User: The surface this binder covers on PaaJ, a bacterial phenylacetate-CoA oxygenase subunit, spans a helical face, several strands and nearby loops. The binder is a 78-residue minibinder with two helices.

Target: MVVTEEYIWQILEEIPDPEVPVLNLLDLGIIRDVILNEDEIEIVVTPTYSGCPATSMINMAIKMKLIEKGFNNIKLTNRLSPAWTTDWMTEEGKQKLKAYGIAPPVYSKNNDELFSKTDEVECPLCGSRYTHLVSQFGSTACKALYQCDDCREPFDYFKCH

Starting binder: GRRRLKIRLKRQLLRSFSKHMKHKRRRIRYYRRKAKKSRKRNPRFRRHYKRKVRRIKASIKKPEKMVELFIRLLLALE

The predicted pose of the binder on its target:
């Protein structure tokens, strides 16, 4: 079998995120690089935030999936700089979030402005642009709670990072 | 040696898994409280919070099986 970076990326695509399982690790953009060095496969990972409790689970899932595919020389590198940003999410990942009922991030270039007044969060259920913030935080800091003004349904917003 | 390294990796993974599960259980308790507080006045929010609990609970069972299988694979390799 010829081992290519493309094949390794395809394997990694099979791994769901342990916190948002509708997304895979490529959807979130947390896999930063795949490096083939002779018989070593290095996977570079950036977690979505510092101290994320899912980081060890993600590393384990990567190792386990590659071992299942017959690879035994695996190096995992956790790169914390640059920090993960919602700009690394794929368009497919954003569409999966929307279908799951979570509004995808709109824009993340304003990290020093906590919640931009220009953020217009579209309702993932009915498509309305008329929605309002109910709570800046849920059980985690990564999501905000919104309600649609048209269909009246509450939904989570995956905040920009 | 190498056997002791594998045992250390097993313990590290079990600790990380335990921490991850505690986080999920904390989130379940949070959304259960929110659902209870929303019961009569906010039925749409109550349904939303109950859905969050259901989704978090569903996300727990698969990782438990994965950790057990991974430990077996780790101890069997090399």
């Amino acid at each position: 079998m010829v081992v290519t970076e493309e094949y390794i990326w395809q394997i990694l695509e099979e791994i769901p995120d342990p916190e948002v399982p509708v997304l895979n690790l490529l959807d979130l953009g947390i896999i930063r690089d795949v490096i083939l060095n002779e018989d070593e496969i290095e996977i570079v990972v950036t977690p979505t935030y510092s101290g994320c409790p899912a980081t060890s689970m993600i590393n384990m899932a990567i190792k386990m999936k590659l071992i299942e595919k017959g690879f035994n020389n695996i190096k995992l590198t956790n790169r914390l700089s640059p920090a993960w940003t919602t700009d690394w999410m794929t368009e497919e990942g954003k569409q999966k979030l929307k279908a799951y009922g979570i509004a995808p991030p709109v824009y993340s270039k304003n990290n020093d402005e906590l919640f931009s007044k220009t953020d217009e969060v579209e309702c993932p259920l009915c498509g309305s642009r008329y929605t309002h913030l109910v709570s800046q935080f849920g059980s985690t800091a990564c999501k905000a709670l919104y309600q649609c003004d048209d269909c009246r349904e509450p939904f989570d917003y995956f905040k920009c990072h | 040696g190498r056997r002791r390294l594998k045992i250390r990796l097993k313990r590290q993974l079990l600790r990380s898994f335990s921490k991850h599960m505690k986080h999920k259980r904390r989130r379940i308790r949070y959304y259960r409280r929110k659902a209870k507080k929303s019961r009569k006045r906010n039925p749409r929010f109550r349904r939303h919070y109950k859905r969050k609990v259901r989704r978090i609970k569903a996300s727990i069972k698969k990782p438990e099986k994965m950790v057990e299988l991974f430990i077996r694979l780790l101890l069997a390799l090399e």

Expert: All structures and binding outcomes here are computed, not measured. Each variant is compared with the parent, the best design so far. Mutated residues are always the binder's, and the partners they touch are the target's.

User: Ser16 hydrogen-bonds to Ser56, and Lys52 pairs with Asp156 near Lys143. Does binding get worse or better with serine 16 to alanine and lysine 52 to glutamine?

Expert: Better, the predictions say, so this becomes the parent. Ala16 rests against Ser56, while Gln52 only grazes Asp156. Relieving repulsion from the target's Lys143 may outweigh the lost salt bridge, though neither mutation is tested alone.

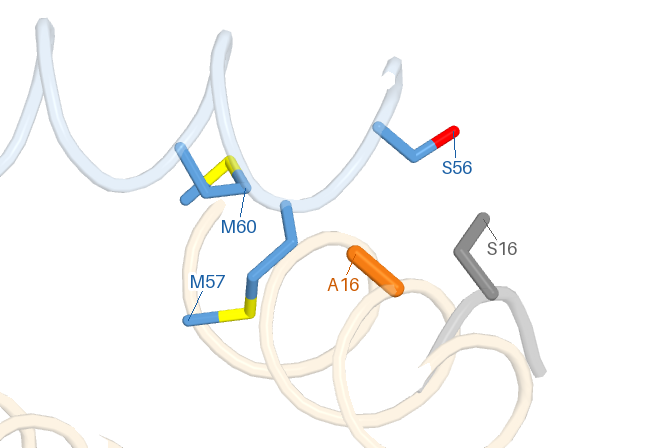
Serine 16 to alanine beside the target's Ser56, Met57 and Met60, with the old side chain gray, the new one orange and target residues blue. In every panel, a dashed line is a polar contact in that particular model; the text goes by what most predictions agree on, which may be fewer bonds.

User: Leu9 brushes Met60, Lys63 and Ile67; His48 lies against Leu145, Pro154 and Phe155 and hydrogen-bonds to Asp156. Will the target be bound less tightly after leucine 9 to glutamate and histidine 48 to arginine?

Expert: Yes, much less tightly, as modelled. Glu9 forms a salt bridge with Lys63 and Arg48 with Asp156, but Arg48 loses Phe155. Charges may suit these partly hydrophobic surroundings poorly.

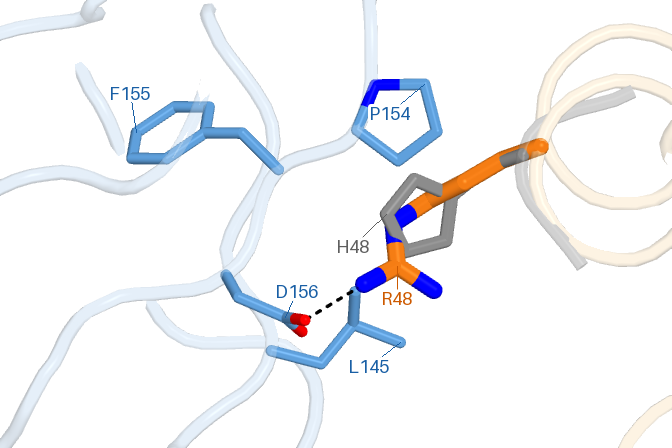
Histidine 48 to arginine, with the target's Leu145, Pro154, Phe155 and Asp156.

User: Leu13 touches Met60 and Met64, and Phe70 touches Met64 and Ile67. Classify the variant with leucine 13 to alanine and phenylalanine 70 to proline as affinity-enhancing, affinity-reducing or neutral.

Expert: Predicted neutral, so the parent stays. Ala13 keeps Met60, and Pro70 keeps both partners. Proline usually disturbs helices, but new contacts from the binder's Met66 to Met60 and Leu74 to Ile67 may compensate.

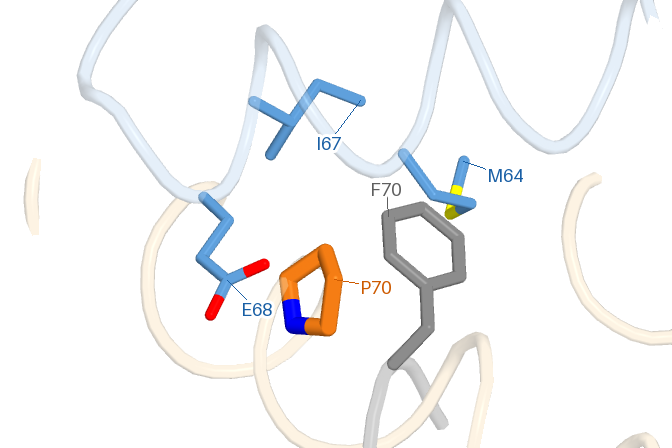
Phenylalanine 70 to proline near the target's Met64, Ile67 and Glu68, with the old binder overlaid on the new pose.

User: Tyr49 leans on Leu145, and Phe70 on Met64 and Ile67. How do tyrosine 49 to leucine and phenylalanine 70 to tyrosine affect recognition?

Expert: Predicted recognition suffers badly. Leu49 finds no lasting partner, Tyr70 loses Ile67, and the binder's His48 lets go of Leu145 and Asp156. Uncovering Leu145 or bringing a hydroxyl to a hydrophobic patch could each be costly.

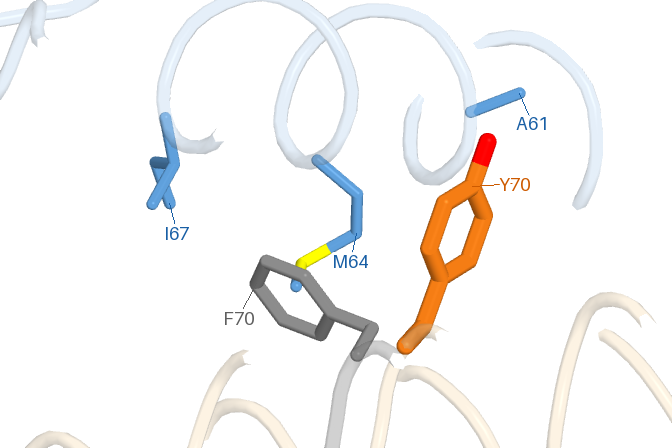
Phenylalanine 70 to tyrosine, with the target's Ala61, Met64 and Ile67.

User: His20 touches Pro18 and Met57 and hydrogen-bonds to Glu19; Lys24 bonds to Pro18's backbone. Is binding worse or better with histidine 20 to leucine and lysine 24 to phenylalanine?

Expert: Most likely better, and both are carried forward. Leu20 nestles among Pro18, Ala54 and Met57, and Phe24 lies against Glu19. Covering this largely nonpolar spot seems worth more than the hydrogen bonds given up.

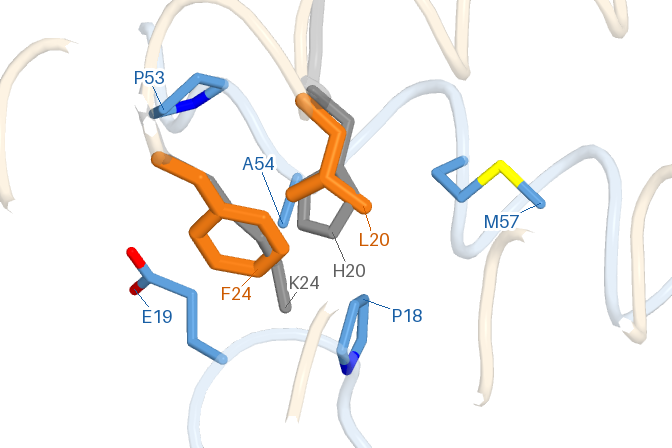
Histidine 20 to leucine and lysine 24 to phenylalanine, with the target's Pro18, Glu19, Pro53, Ala54 and Met57.

User: Arg27 hydrogen-bonds to Ser139 near Lys143; Arg44 touches Arg152 and Pro154 and pairs with Glu153. Do arginine 27 to methionine and arginine 44 to alanine loosen binding?

Expert: No, predicted binding is about equally tight, and the parent stands. Met27 still touches Ser139, and Ala44 keeps Pro154. The binder's Arg47 takes over the salt bridge with Glu153, perhaps cushioning the loss.

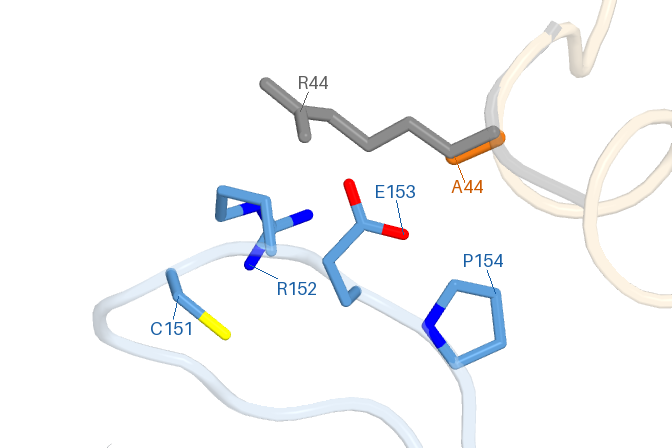
Arginine 44 to alanine, with the target's Cys151, Arg152, Glu153 and Pro154.

User: Leu69 has no regular partner, while Phe70 now sits against Ala61 and Met64. How would you classify leucine 69 to isoleucine with phenylalanine 70 to methionine?

Expert: Affinity-reducing, by prediction. Ile69 also stays clear of the target, Met70 keeps both partners, and the binder's Val67 loses Met57. These small differences don't clearly explain the decline.

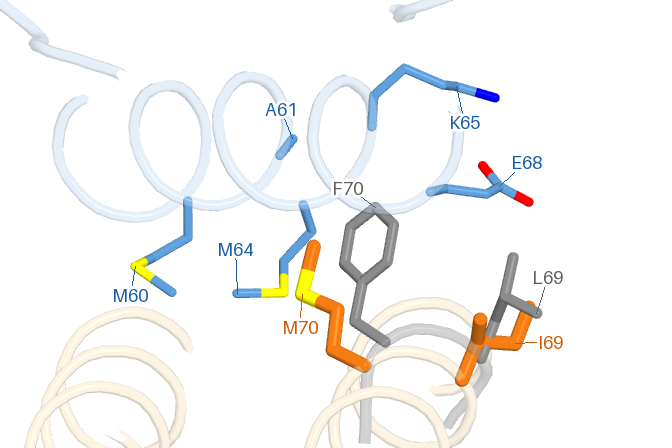
Phenylalanine 70 to methionine and leucine 69 to isoleucine, with the target's Met60, Ala61, Met64, Lys65 and Glu68.

User: Ala16 meets Ser56 and Met57, and Arg55 lies along Tyr100, bonding to its backbone. What do alanine 16 to tryptophan and arginine 55 to tyrosine do to recognition?

Expert: It suffers greatly in the predictions. Trp16 touches Ser56 and Met60 but loses Met57, while Tyr55 stays against Tyr100 without the hydrogen bond. That missing bond may matter, or tryptophan may be too bulky so close to the target's helix.

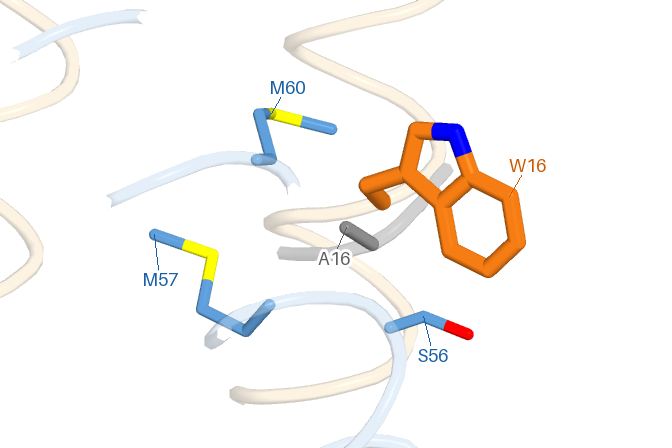
Alanine 16 to tryptophan, with the target's Ser56, Met57 and Met60.

User: Tyr31 hydrogen-bonds to Ser139, and Pro63 just skims Pro18. Does binding get worse or better with tyrosine 31 to histidine and proline 63 to leucine?

Expert: Better, as computed, making this the parent. His31 touches Ser139 without the bond. Leu63 reaches Met57, as does the binder's Met66, and its Leu73 gains Met64. Fuller coverage of the target's methionines is a plausible reason, though the two mutations can't be separated.

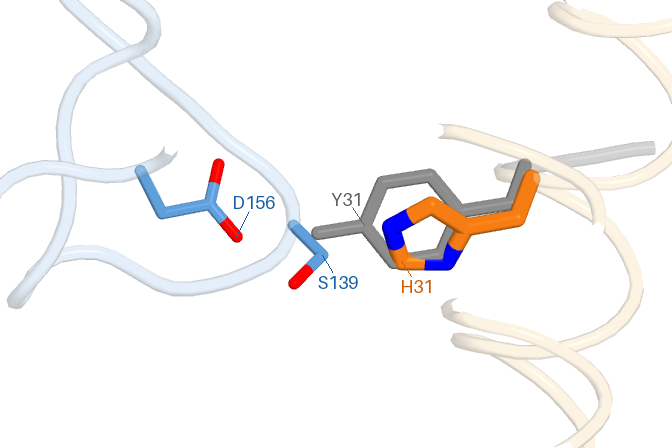
Tyrosine 31 to histidine, with the target's Ser139 and Asp156.

User: His48 contacts Leu145, Pro154, Phe155 and Asp156, and Leu77 touches Ile67. Is the target held less tightly after histidine 48 to alanine and leucine 77 to phenylalanine?

Expert: No, about as tightly in the model, so neither is kept. Ala48 retains only Pro154, and Phe77 stays on Ile67. The histidine looks dispensable here, so losing it probably doesn't explain the earlier drop with Arg48.

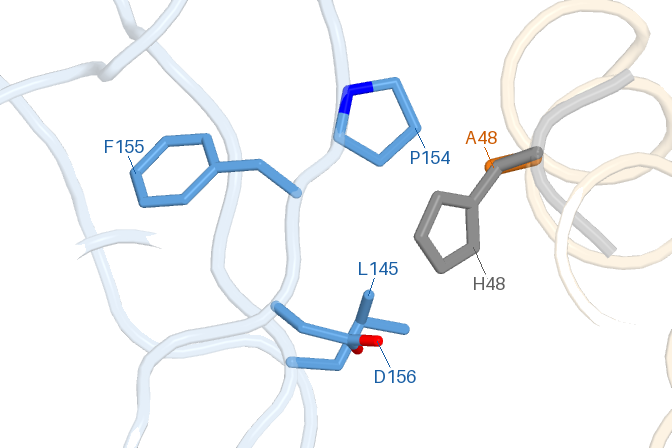
Histidine 48 to alanine, with the target's Leu145, Pro154, Phe155 and Asp156.

User: Arg27 now rests on Thr140 near Lys143, and Leu74 on Met64. Is arginine 27 to glutamine with leucine 74 to isoleucine enhancing, reducing or neutral?

Expert: Neutral for predicted affinity, leaving the parent in place. Gln27 only brushes Glu19, Ser139 and Thr140, and Ile74 keeps Met64. Less repulsion from Lys143 may offset the looser contact.

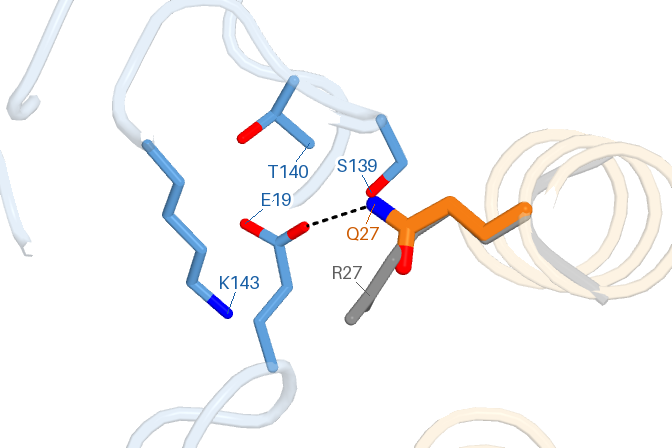
Arginine 27 to glutamine, with the target's Glu19, Ser139, Thr140 and Lys143.

User: With Arg27 on Thr140, and Leu73 against Met64, Ile67 and Glu68, how does recognition respond to arginine 27 to methionine and leucine 73 to isoleucine?

Expert: It looks essentially the same in the predictions, and the parent stays. Met27 skims Glu19 and Ser139. Ile73 loses Ile67 but keeps Met64 and Glu68, apparently enough for a similar hydrophobic side chain.

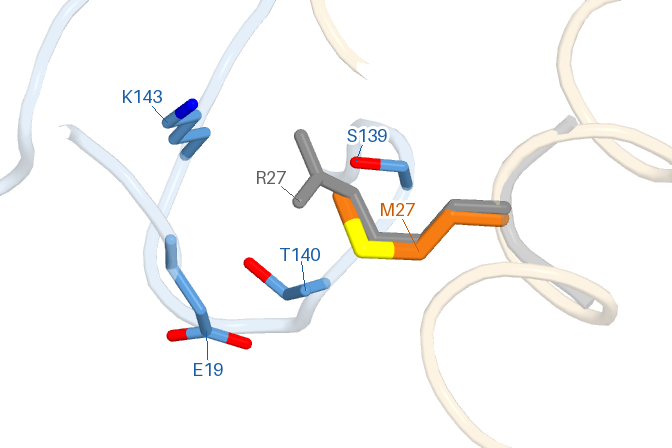
Arginine 27 to methionine, with the target's Glu19, Ser139, Thr140 and Lys143.

User: Arg51 grazes Pro154, and Phe70 covers Ala61 and Met64. Is binding worse or better with arginine 51 to glutamate and phenylalanine 70 to leucine?

Expert: Worse, most likely. Glu51 has no stable partner, Leu70 loses Ala61, and the binder's Leu73 loses Ile67. Thinner coverage of the helix could be responsible, as could a negative charge near the target's acidic strand residues.

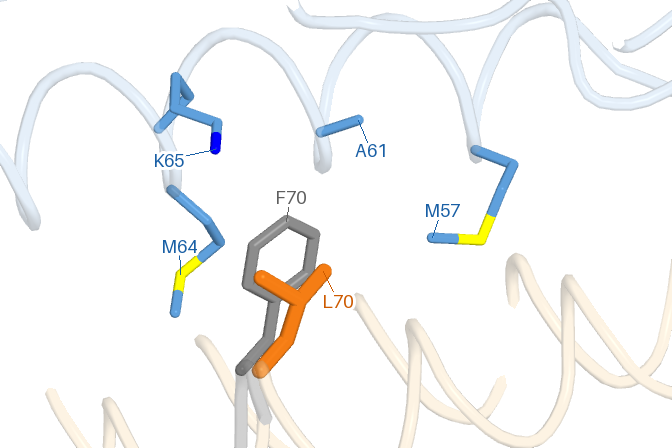
Phenylalanine 70 to leucine, with the target's Met57, Ala61, Met64 and Lys65.

User: Ala16 touches Ser56 and Met57, with Phe70 still on Ala61 and Met64. Will binding weaken after alanine 16 to leucine and phenylalanine 70 to leucine?

Expert: Yes, it is predicted to weaken sharply. Leu16 keeps both partners, but Leu70 loses Ala61, and the binder's Leu63, Met66 and Leu73 lose Met57, Ala61 and Ile67 respectively. The drop exceeds that of the other Leu70 variant, suggesting, as tryptophan did, that bulk at 16 crowds the interface.

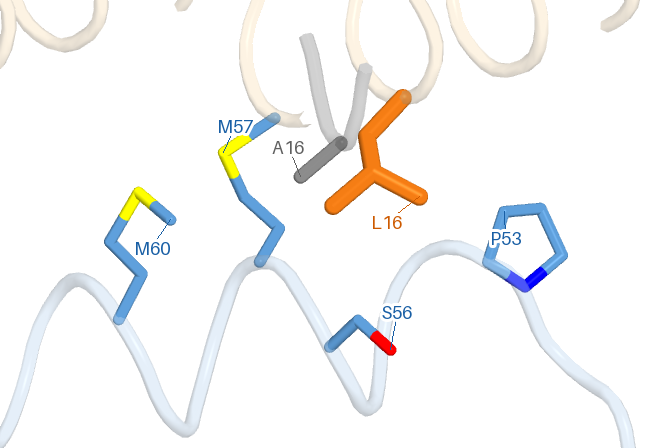
Alanine 16 to leucine, with the target's Pro53, Ser56, Met57 and Met60.

User: Arg27 touches Thr140, and Met66 touches Met57 and Ala61. How would you classify arginine 27 to glutamine with methionine 66 to isoleucine?

Expert: Neutral, as modelled, so the parent remains. Gln27 hydrogen-bonds to Ser139's side chain and backbone, while Ile66 loses consistent contact. The gain and loss may cancel, or both may be minor.

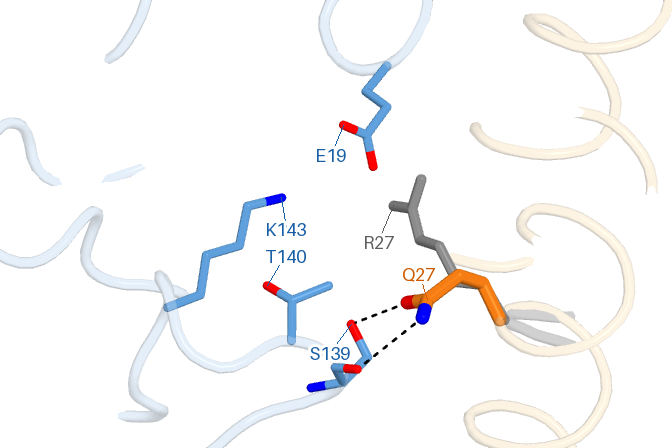
Arginine 27 to glutamine beside the target's Glu19, Ser139, Thr140 and Lys143.

User: Gln12 lies against Met60, and Arg27 against Thr140. What do glutamine 12 to serine and arginine 27 to glutamine mean for recognition?

Expert: Predicted recognition is essentially unchanged, and neither is adopted. Ser12 keeps Met60, and Gln27 again bonds to Ser139. Those bonds seem to add little, perhaps because water serves that loop equally well.

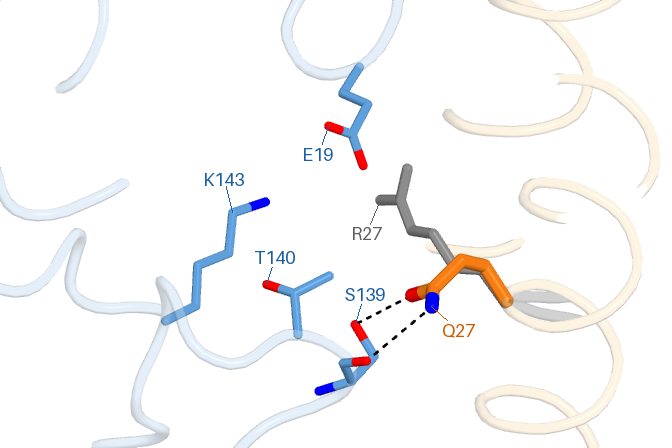
Arginine 27 to glutamine near the target's Glu19, Ser139, Thr140 and Lys143.

User: Leu9 brushes Met60, Lys63 and Ile67, and Leu73 meets Met64, Ile67 and Glu68. Does binding get worse or better with leucine 9 to aspartate and leucine 73 to glutamate?

Expert: Worse, according to the predictions. Asp9 forms a salt bridge with Lys63, but Glu73 gives up Met64 and Ile67 and touches only the like-charged Glu68. Lost hydrophobic contact probably hurts, and both variants with an acid at 9 decline.

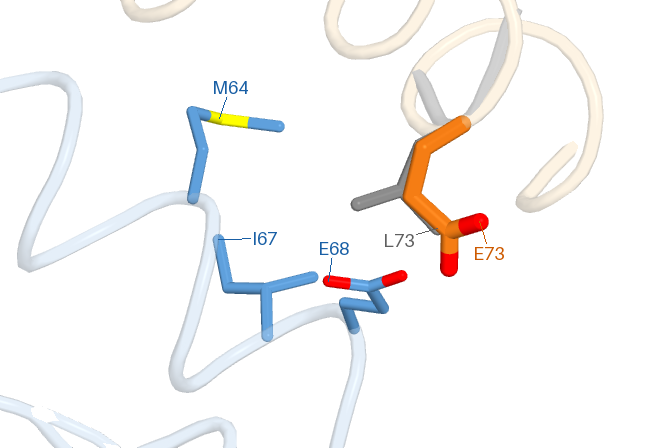
Leucine 73 to glutamate, with the target's Met64, Ile67 and Glu68.

User: Which design is best overall, and what does this target want?

Expert: The best carries Ala16, Leu20, Phe24, His31, Gln52 and Leu63. It is predicted to bind far better than the start, with a confidently modelled interface.

Final binder: GRRRLKIRLKRQLLRAFSKLMKHFRRRIRYHRRKAKKSRKRNPRFRRHYKRQVRRIKASIKKLEKMVELFIRLLLALE

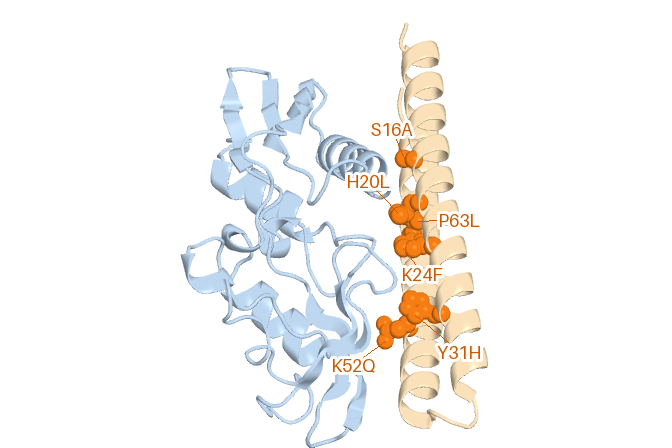
The whole final complex, with the target pale blue, the binder pale orange and side chains that differ from the start as orange spheres.

The predictions favor hydrophobic coverage of the target's helical face around Met57, Met60, Ala61, Met64 and Ile67. On the binder, that means small alanine at 16, leucine at 20 and 63, phenylalanine at 24 beside the target's Glu19, and leucine or isoleucine at 73. Phenylalanine is the safest choice at 70: variants with tyrosine, methionine or leucine decline, though one with proline holds level.

Across the strands, the binder's Phe45, never mutated, and Tyr49 cover the target's Leu145, while the binder's Arg55 holds Tyr100's backbone. Neutral glutamine appears to suit 52, and positions 12, 27 and 44 tolerate the replacements tried.

Because mutations come in pairs, individual effects remain inferences. Still, the predictions favor avoiding bulk at 16, acids at 9 and 73, arginine at 48, and salt bridges gained at the expense of hydrophobic contact.